Q: Here is the target, a bacterial YgjP-like metallopeptidase domain-containing protein: MNEIPYEIVRSNRKTLALTIDSEAKLVVRAPMRLGEDVIRDFIKKKARWITDKQRQVSDYATKQSAFVLEDGENVLYFGKSYAVLRKAVQEVTTEGNFLLVPEDMTLEGFGKWMKAQGETVISERVDYYANLMGVKYASVKMSEAKRRWGSCGAGNTLNFAWRLVMCPQSVIDYVVVHELSHITYKDHSSKFWTRVATVMPSYKEAQDWLRLNRKLMEVI

And here is the starting minibinder, 63 residues long: MKVEAKNEEESAIIVEALEARIKYLRRKLRASKSDAEAMRTLNDINESKDLIMNALTTQKVEA

Modelled complex:
């Protein structure tokens, strides 16, 4: 049986304390001189409490990270976080910080709407940059991928994750330019990156945005 | 505001109460008549979610 992982925080205290943080990690607060063997023995003695509390925190965090189409729930759309609000509207629309959805819209219907918005925008940006870059592509398709934002396949078929619709346009544009650059350069050589940088000198900012926001984009 | 739970039974009661409050606040949010009311209600929902996490993480075991 693997030991429960933990972090030790030593301080000028007289007691050994076990706590579970909001990431479900075991944090041990210990006196400066308390031996780690004593700490491990106490963790073993309290293993049931630790694992039960970790499950409680993890279950709640998972529940909160899962998107539900309820009033007040947040969703990214074009780089902005909106709160969902069910109203007497015929179609999804934005108003201030709210994404207004029809009162009877299902989660499945909302997902289809998001995908349709993504397809429209991504297709338009592909046409724009393909013309600007002087390249030709065969087709544009949407994917359900949560970890791959795009690909350029055989015959220059371009695939894009519909979840890119959650990104600012500059980030969508980066992924588009990245895949269009693969029409000319099939690997990630220095020539490939020079091509990307020529079209989008600030492409590293888009990479940073994707890295920082990936988990928020996975919730649908 | 802080909500502390001294044991598992207290934690369960607090979480249940806050979840009921969130359900009420969602109905209030949908019925809101101004952007200002809607934003206050949204903040209340988010605060209630934070208090749930607080109730789950404030317990400790000491020796």
């Amino acid at each position: 049986m693997n030991e429960i992982p933990y972090e030790i925080v030593r301080s000028n205290r007289k007691t050994l304390a076990l706590t579970i943080d909001s990431e479900a990690k075991l944090v041990v607060r210990a006196p400066m001189r308390l031996g780690e063997d004593v700490i491990r023995d106490f963790i073993k003695k309290k293993a049931r409490w630790i694992t039960d509390k970790q499950r409680q925190v993890s279950d709640y965090a998972t529940k909160q990270s899962a998107f539900v189409l309820e009033d007040g729930e947040n969703v990214l759309y074009f780089g902005k976080s909106y709160a969902v609000l069910r109203k007497a509207v015929q179609e999804v629309t934005t108003e201030g910080n709210f994404l207004l959805v029809p009162e009877d819209m299902t989660l499945e219907g909302f997902g289809k709407w998001m995908k349709a918005q993504g397809e429209t925008v991504i297709s338009e940006r592909v046409d724009y940059y393909a013309n600007l870059m002087g390249v030709k592509y065969a087709s544009v398709k949407m994917s359900e991928a949560k970890r791959r934002w795009g690909s350029c396949g055989a015959g220059n078929t371009l695939n894009f994750a519909w979840r890119l619709v959650m990104c600012p346009q500059s980030v969508i544009d980066y992924v588009v330019v990245h895949e269009l650059s693969h029409i000319t350069y099939k690997d990630h050589s220095s020539k490939f990156w020079t091509r990307v940088a020529t079209v989008m000198p600030s492409y590293k900012e888009a990479q940073d945005w994707l890295r920082l926001n990936r988990k928020l984009m996975e919730v649908i | 505001m802080k909500v502390e739970a001294k044991n598992e039974e207290e934690s369960a009661i607090i979480v249940e109460a806050l979840e009921a409050r969130i359900k009420y606040l969602r109905r209030k949010l949908r019925a809101s008549k101004s952007d200002a009311e809607a934003m206050r209600t949204l903040n209340d929902i988010n605060e209630s979610k934070d208090l749930i996490m607080n109730a789950l993480t404030t317990q400790k075991v000491e020796a």

Where do they meet?

A: The binder's first helix faces an acidic patch formed by target Glu70, Asp71 and Glu73. Its second helix runs from target Phe98 to Tyr60, and its tail pairs with the backbone of target Leu16 and Leu18. All structures and binding effects here are computed predictions, not experimental measurements. Each variant is compared with the parent, the best design so far.

Q: Tell me plainly whether E8L, L29F and V61L together help or harm binding.

A: They harm it, in the prediction. Binder Leu8 cannot keep glutamate's salt bridge to target Lys53 or its hydrogen bond to target Gln56. In the tail, Leu61 retains the backbone pairing but trades side-chain contact with target Phe42 for Leu18. Binder Phe29 touches more of the target than leucine does, so extra contact is no guarantee of improvement.

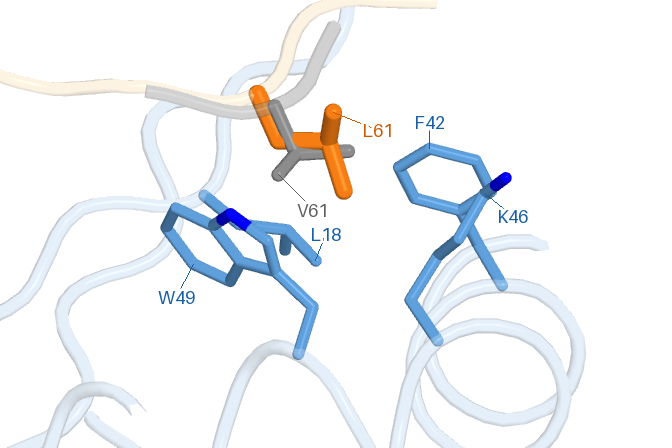
V61L beside target Leu18, Phe42, Lys46 and Trp49, with the old side chain gray, the new one orange and target residues blue. In every panel, a dashed line is a polar contact in that particular model; the text counts only contacts that most of the models share.

Q: Would E8T with R26N hurt the binder's grip?

A: Yes, predicted binding weakens greatly, and the binder cannot be placed reliably. In the parent, binder Arg26 forms salt bridges with target Glu70 and Glu73. Asparagine, short and neutral, probably cannot serve that acidic patch, though the charge at binder position 8 disappears too.

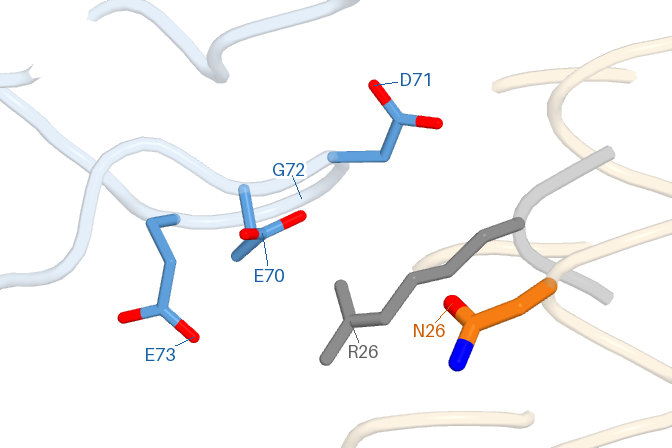
R26N beside target Glu70, Asp71 and Glu73.

Q: Does the variant with L42F and I52R bind more tightly than the parent?

A: No; modelled binding is far weaker, with no trustworthy arrangement of the complex. The parent's Leu42 rests against target Gly72 and Ala83, and its Ile52 against target Tyr60. Phenylalanine may crowd the first spot, while arginine brings charge to a hydrophobic contact.

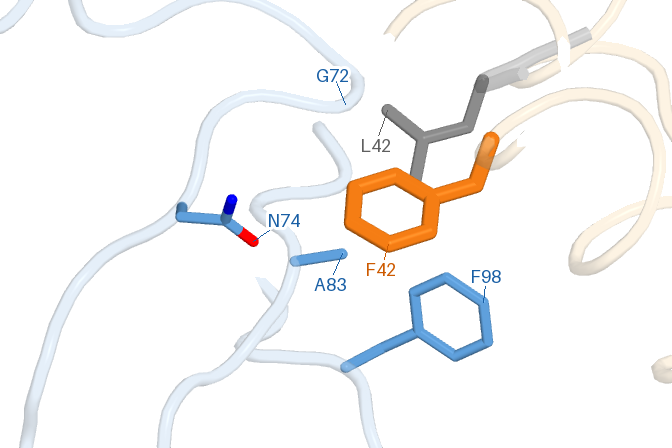
L42F beside target Gly72, Ala83 and Phe98.

Q: My colleague thinks I52Y with M53L binds more poorly than the parent. Is that true?

A: The prediction agrees, by a wide margin. The parent's Ile52 and Met53 both lie against target Tyr60, and the methionine also reaches target Ser22 and Val57. A bulky ring and a branched leucine may fit this surface badly, but the variant's placement is too uncertain to tell.

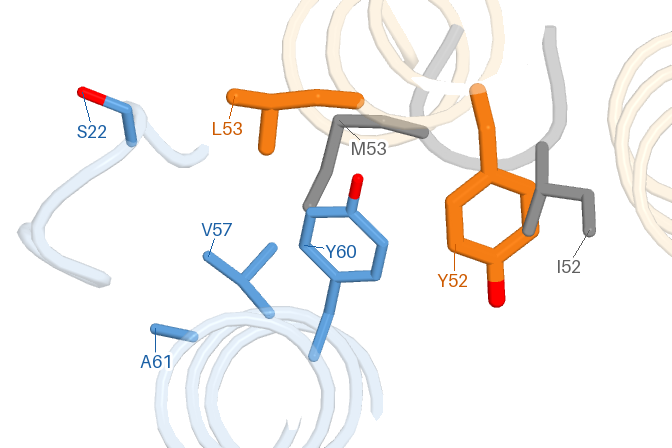
I52Y and M53L beside target Ser22, Val57 and Tyr60.

Q: Do M53Q and Q59K help or harm?

A: They harm predicted binding. Binder Gln53 keeps target Ser22 but loses Val57 and Tyr60, suggesting that a polar amide is a poor substitute for methionine. Binder residue 59 shifts from target Lys53 to Thr19, perhaps through charge repulsion, and the tail's backbone bond to target Leu18 is lost as another forms to Leu16.

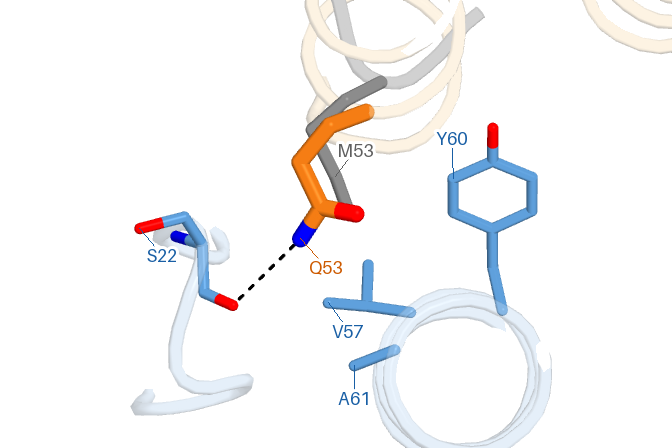
M53Q beside target Ser22, Val57 and Tyr60.

Q: Would Q59T with V61E loosen the grip?

A: No, it is predicted to improve it, and this variant becomes the parent. Binder Thr59 hydrogen-bonds to target Lys53, which glutamine only leans on. Binder Glu61 gives up target Phe42 but gains a salt bridge to Lys46, keeping its backbone pairing. Either new polar contact could contribute.

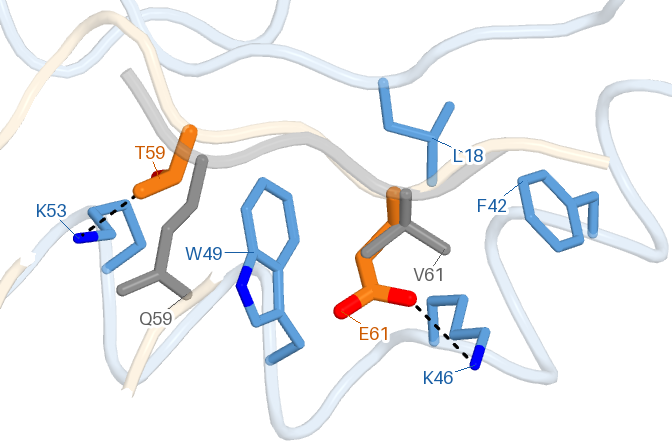
Q59T and V61E beside target Phe42, Lys46, Trp49 and Lys53.

Q: Does adding E8N and S11G give tighter binding than this parent?

A: No; computed binding is much weaker. Binder Glu8 engages target Trp49 and forms a salt bridge with Lys53, whereas asparagine manages only a hydrogen bond to that lysine. Binder Ser11 offers little contact to lose, but flexible glycine may destabilize the first helix.

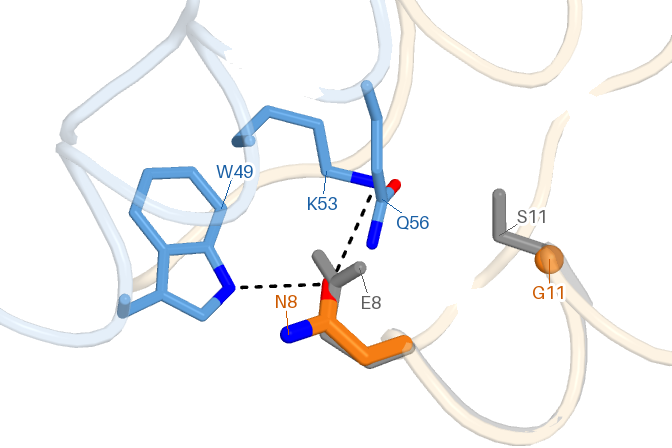
E8N and S11G beside target Trp49, Lys53 and Gln56.

Q: My colleague expects poorer binding from A38G, T59V and E61V. What is your opinion?

A: It is predicted to bind more strongly, and all three mutations carry forward. Binder Val61 regains target Phe42 at the cost of the Lys46 salt bridge. Binder Val59 loses threonine's hydrogen bond and only grazes the target. Binder Gly38 largely lets go of target Phe98, while nearby binder Asp35 and Met39 pick up target Asn97. Removing the methyl group may let that helix end settle differently, but no single mutation can be credited.

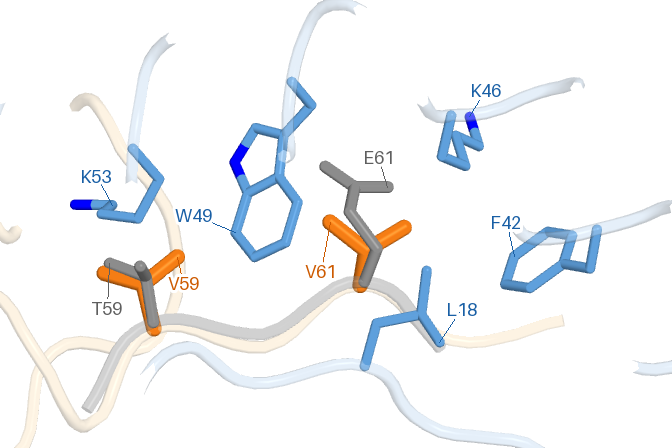
T59V and E61V beside target Phe42, Lys46, Trp49 and Lys53.

Q: Plainly, do R26Y and V59W help or harm?

A: They harm predicted binding severely. Binder Tyr26 lies against target Asp71 but cannot replace arginine's salt bridges to Glu70 and Glu73. Binder Lys49 loses its own bridge to target Glu73 too. Binder Trp59 hardly engages the target despite its size. Lost charge pairing is a likely cause.

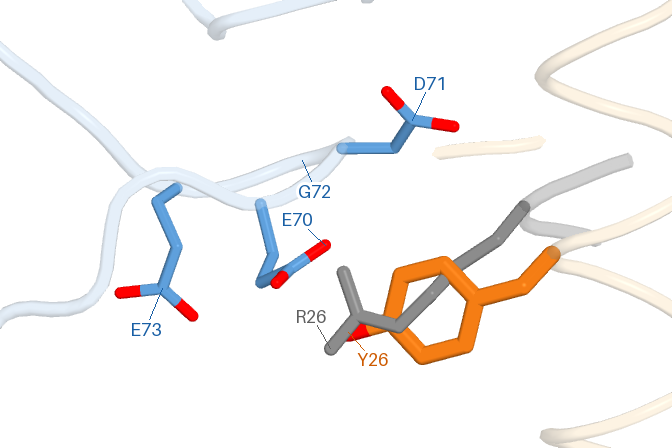
R26Y beside target Glu70, Asp71 and Glu73.

Q: Would S11T with R26Q hurt the binder's hold?

A: Yes, it is expected to weaken it. Binder Gln26 preserves the hydrogen bond to the backbone of target Asp71 but neither salt bridge, and binder Thr11 makes no lasting contact. Hydrogen bonding alone seems a poor substitute for positive charge here.

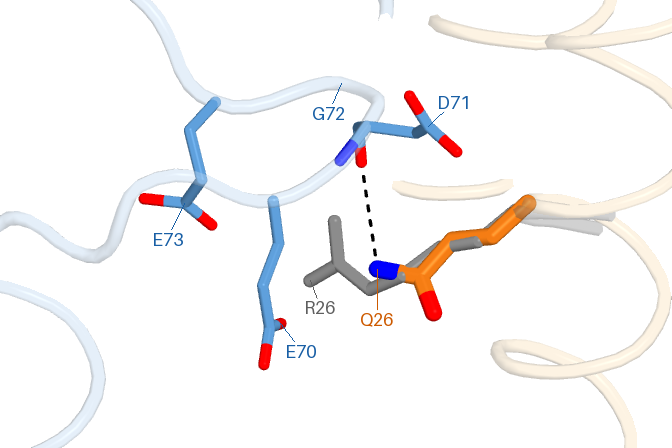
R26Q beside target Glu70, Asp71 and Glu73.

Q: Does L29A with D35P bind more tightly than the parent?

A: No; predicted binding is weaker. Binder Leu29 spans target Asp71, Leu85 and Phe98, while alanine just brushes Leu85. Binder Pro35 loses aspartate's hydrogen bonds to target Asn97. Both helices give up contact around this patch, and either loss could matter.

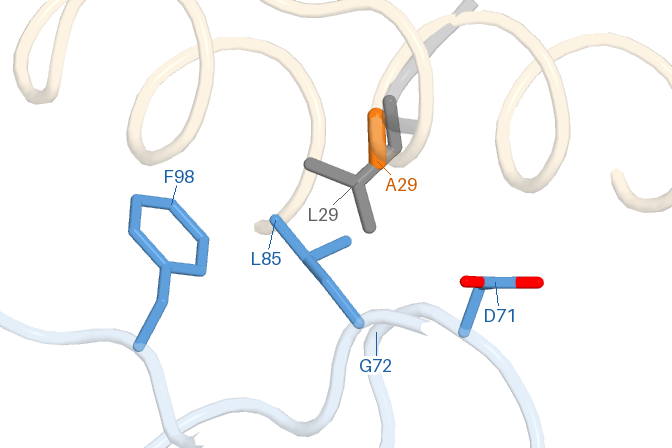
L29A beside target Asp71, Leu85 and Phe98.

Q: Is my colleague right that L56T with V61F binds more poorly?

A: Yes, far more poorly in the prediction. At binder position 56, threonine loses leucine's contact with target Tyr60, and it is generally less comfortable in a helix. Binder Phe61 keeps the same partners as valine, so the contacts do not show whether its bulk adds a penalty.

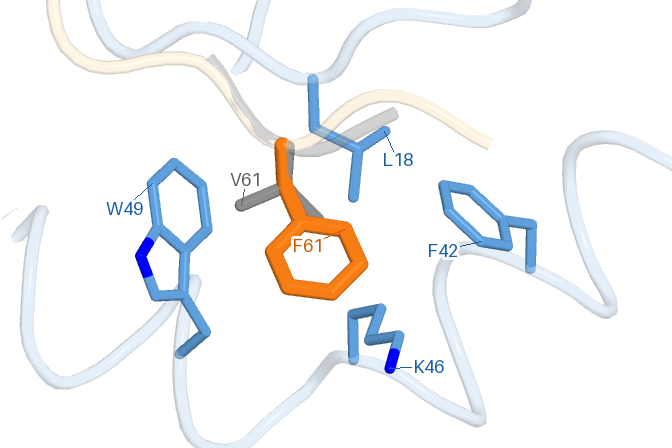
V61F beside target Leu18, Phe42, Lys46 and Trp49.

Q: Do D35Y, G38A and V61G help or harm?

A: They harm modelled binding. Binder Tyr35 and Ala38 both gain contact with target Phe98. Binder Gly61 still pairs with target Leu18 but has no side chain to lay against Phe42, Lys46 and Trp49, and binder Glu62 loses its salt bridge to target Arg13. The tail's losses plausibly outweigh the added packing.

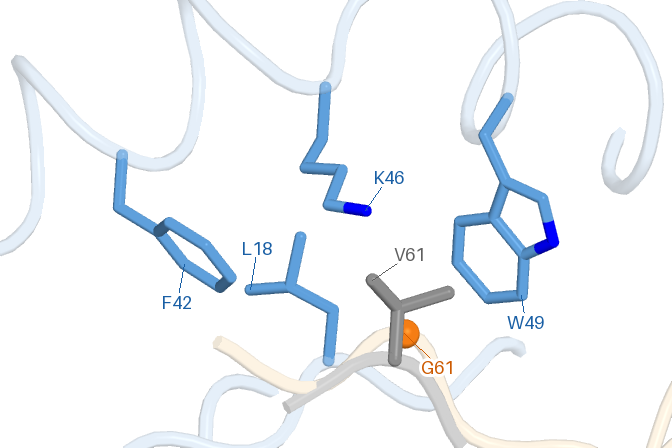
V61G beside target Leu18, Phe42, Lys46 and Trp49.

Q: Would R30A, E62R and A63V hurt the grip?

A: Yes, they are predicted to weaken it. Binder Ala30 keeps the backbone hydrogen bond to target Lys87 but loses arginine's salt bridge to Asp71. Reversing the charge at binder position 62 removes the bridge to target Arg13 and the hydrogen bond to Thr15. Binder Val63 retains alanine's contacts, so the lost charge pairs are the likelier explanation.

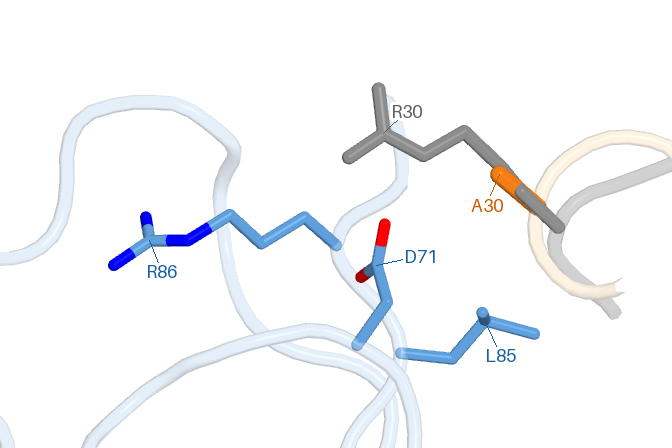
R30A beside target Asp71, Leu85 and Arg86.

Q: Does L56Q with V61P bind more tightly than the parent?

A: No; computed binding is far weaker, and no dependable complex emerges. Proline lacks the amide hydrogen used in strand pairing, so it may disrupt the tail's link to target Leu18. Glutamine also puts a polar group where binder Leu56 meets target Tyr60.

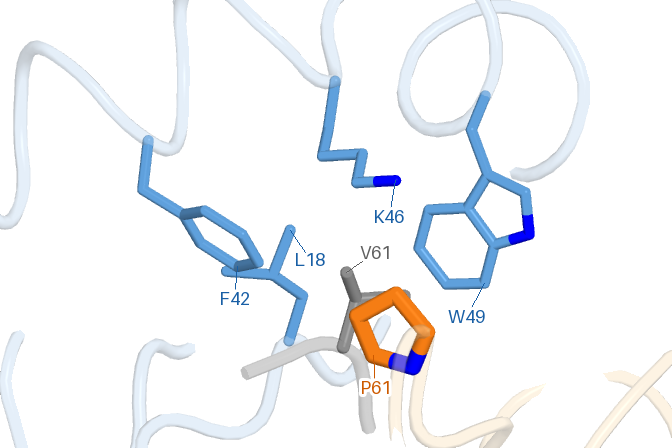
V61P beside target Leu18, Phe42, Lys46 and Trp49.

Q: My colleague suspects that D35Y with V61N binds more poorly. Do you agree?

A: Yes, that is the prediction. Binder Tyr35 spreads over target Glu95, Gly96 and Phe98 but loses the hydrogen bond to the Asn97 side chain. Binder Asn61 keeps the backbone pairing and loses target Phe42. Glutamate at that position also loses Phe42, but offers a salt bridge in return, which asparagine cannot.

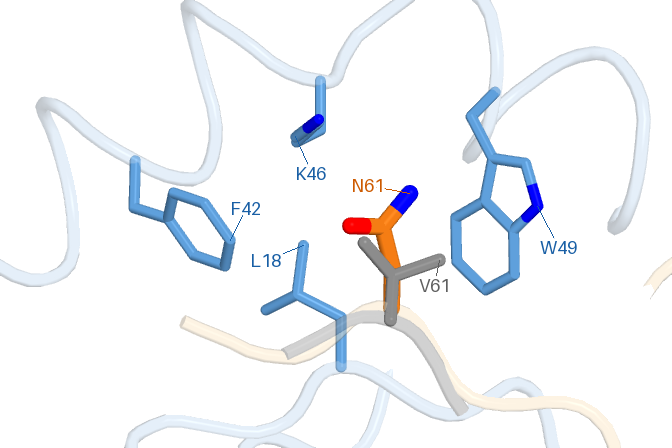
V61N beside target Leu18, Phe42, Lys46 and Trp49.

Q: Tell me whether R26H, D35L and I52F help or harm.

A: They harm predicted binding greatly. Binder His26, shorter than arginine and mostly neutral, keeps the bond to target Asp71's backbone without the salt bridges. Binder Leu35 exchanges hydrogen bonds to target Asn97 for contact with Glu95 and Phe98, while binder Phe52 still meets target Tyr60. The polar losses probably matter, though their shares cannot be separated.

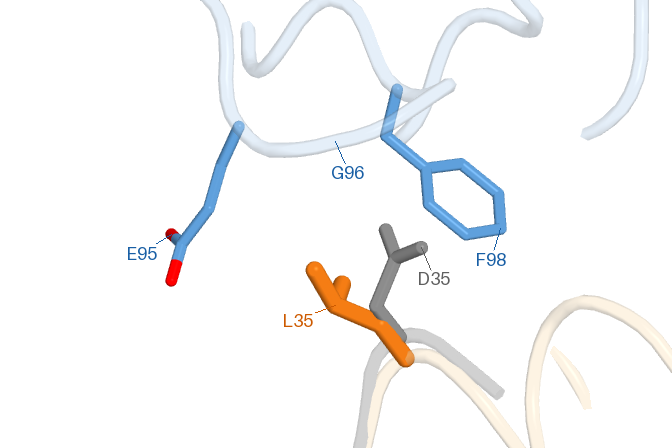
D35L beside target Glu95, Gly96 and Phe98, with the old binder laid onto the new pose.

Q: Which design comes out best overall?

A: The one that differs from the start by A38G and Q59V. Its predicted binding is far better than the start's, and its interface is modelled with confidence.

Its sequence is: MKVEAKNEEESAIIVEALEARIKYLRRKLRASKSDAEGMRTLNDINESKDLIMNALTTVKVEA

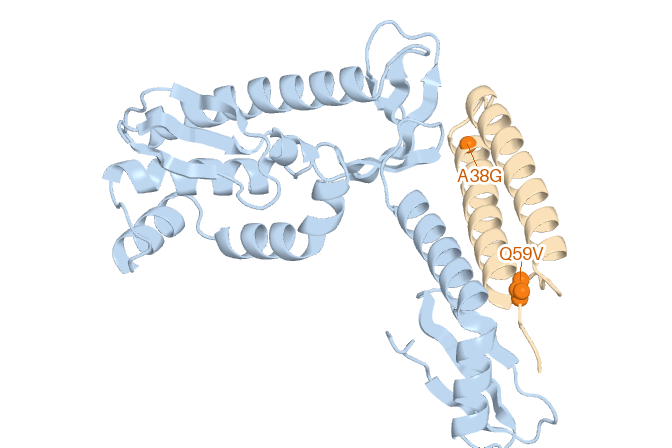
The whole final complex, with the target pale blue, the binder pale orange and side chains that differ from the start as orange spheres.

Q: What does this target want from a binder?

A: The predictions favor matched charges around a hydrophobic middle. Binder Arg26 and Arg30 serve the target's acidic patch, while binder Glu8 and Glu62 pair with target Lys53 and Arg13. Binder Ile52, Met53 and Leu56 supply nonpolar, nonaromatic side chains around target Tyr60, as binder Leu29 and Leu42 do near target Leu85 and Ala83. Binder Asp35 hydrogen-bonds to target Asn97, with a tiny residue nearby at binder position 38.

In the tail, they favor backbone pairing with target Leu16 and Leu18, a compact valine or threonine at binder position 59, and at 61 either valine against target Phe42 and Trp49 or glutamate paired with target Lys46.

They disfavor removing the helices' charge pairs, reversing the charge at binder position 62, putting polar or bulky residues in the hydrophobic contacts, and placing glycine or proline at binder position 61. Because every variant combines mutations, each preference for a single position remains an inference.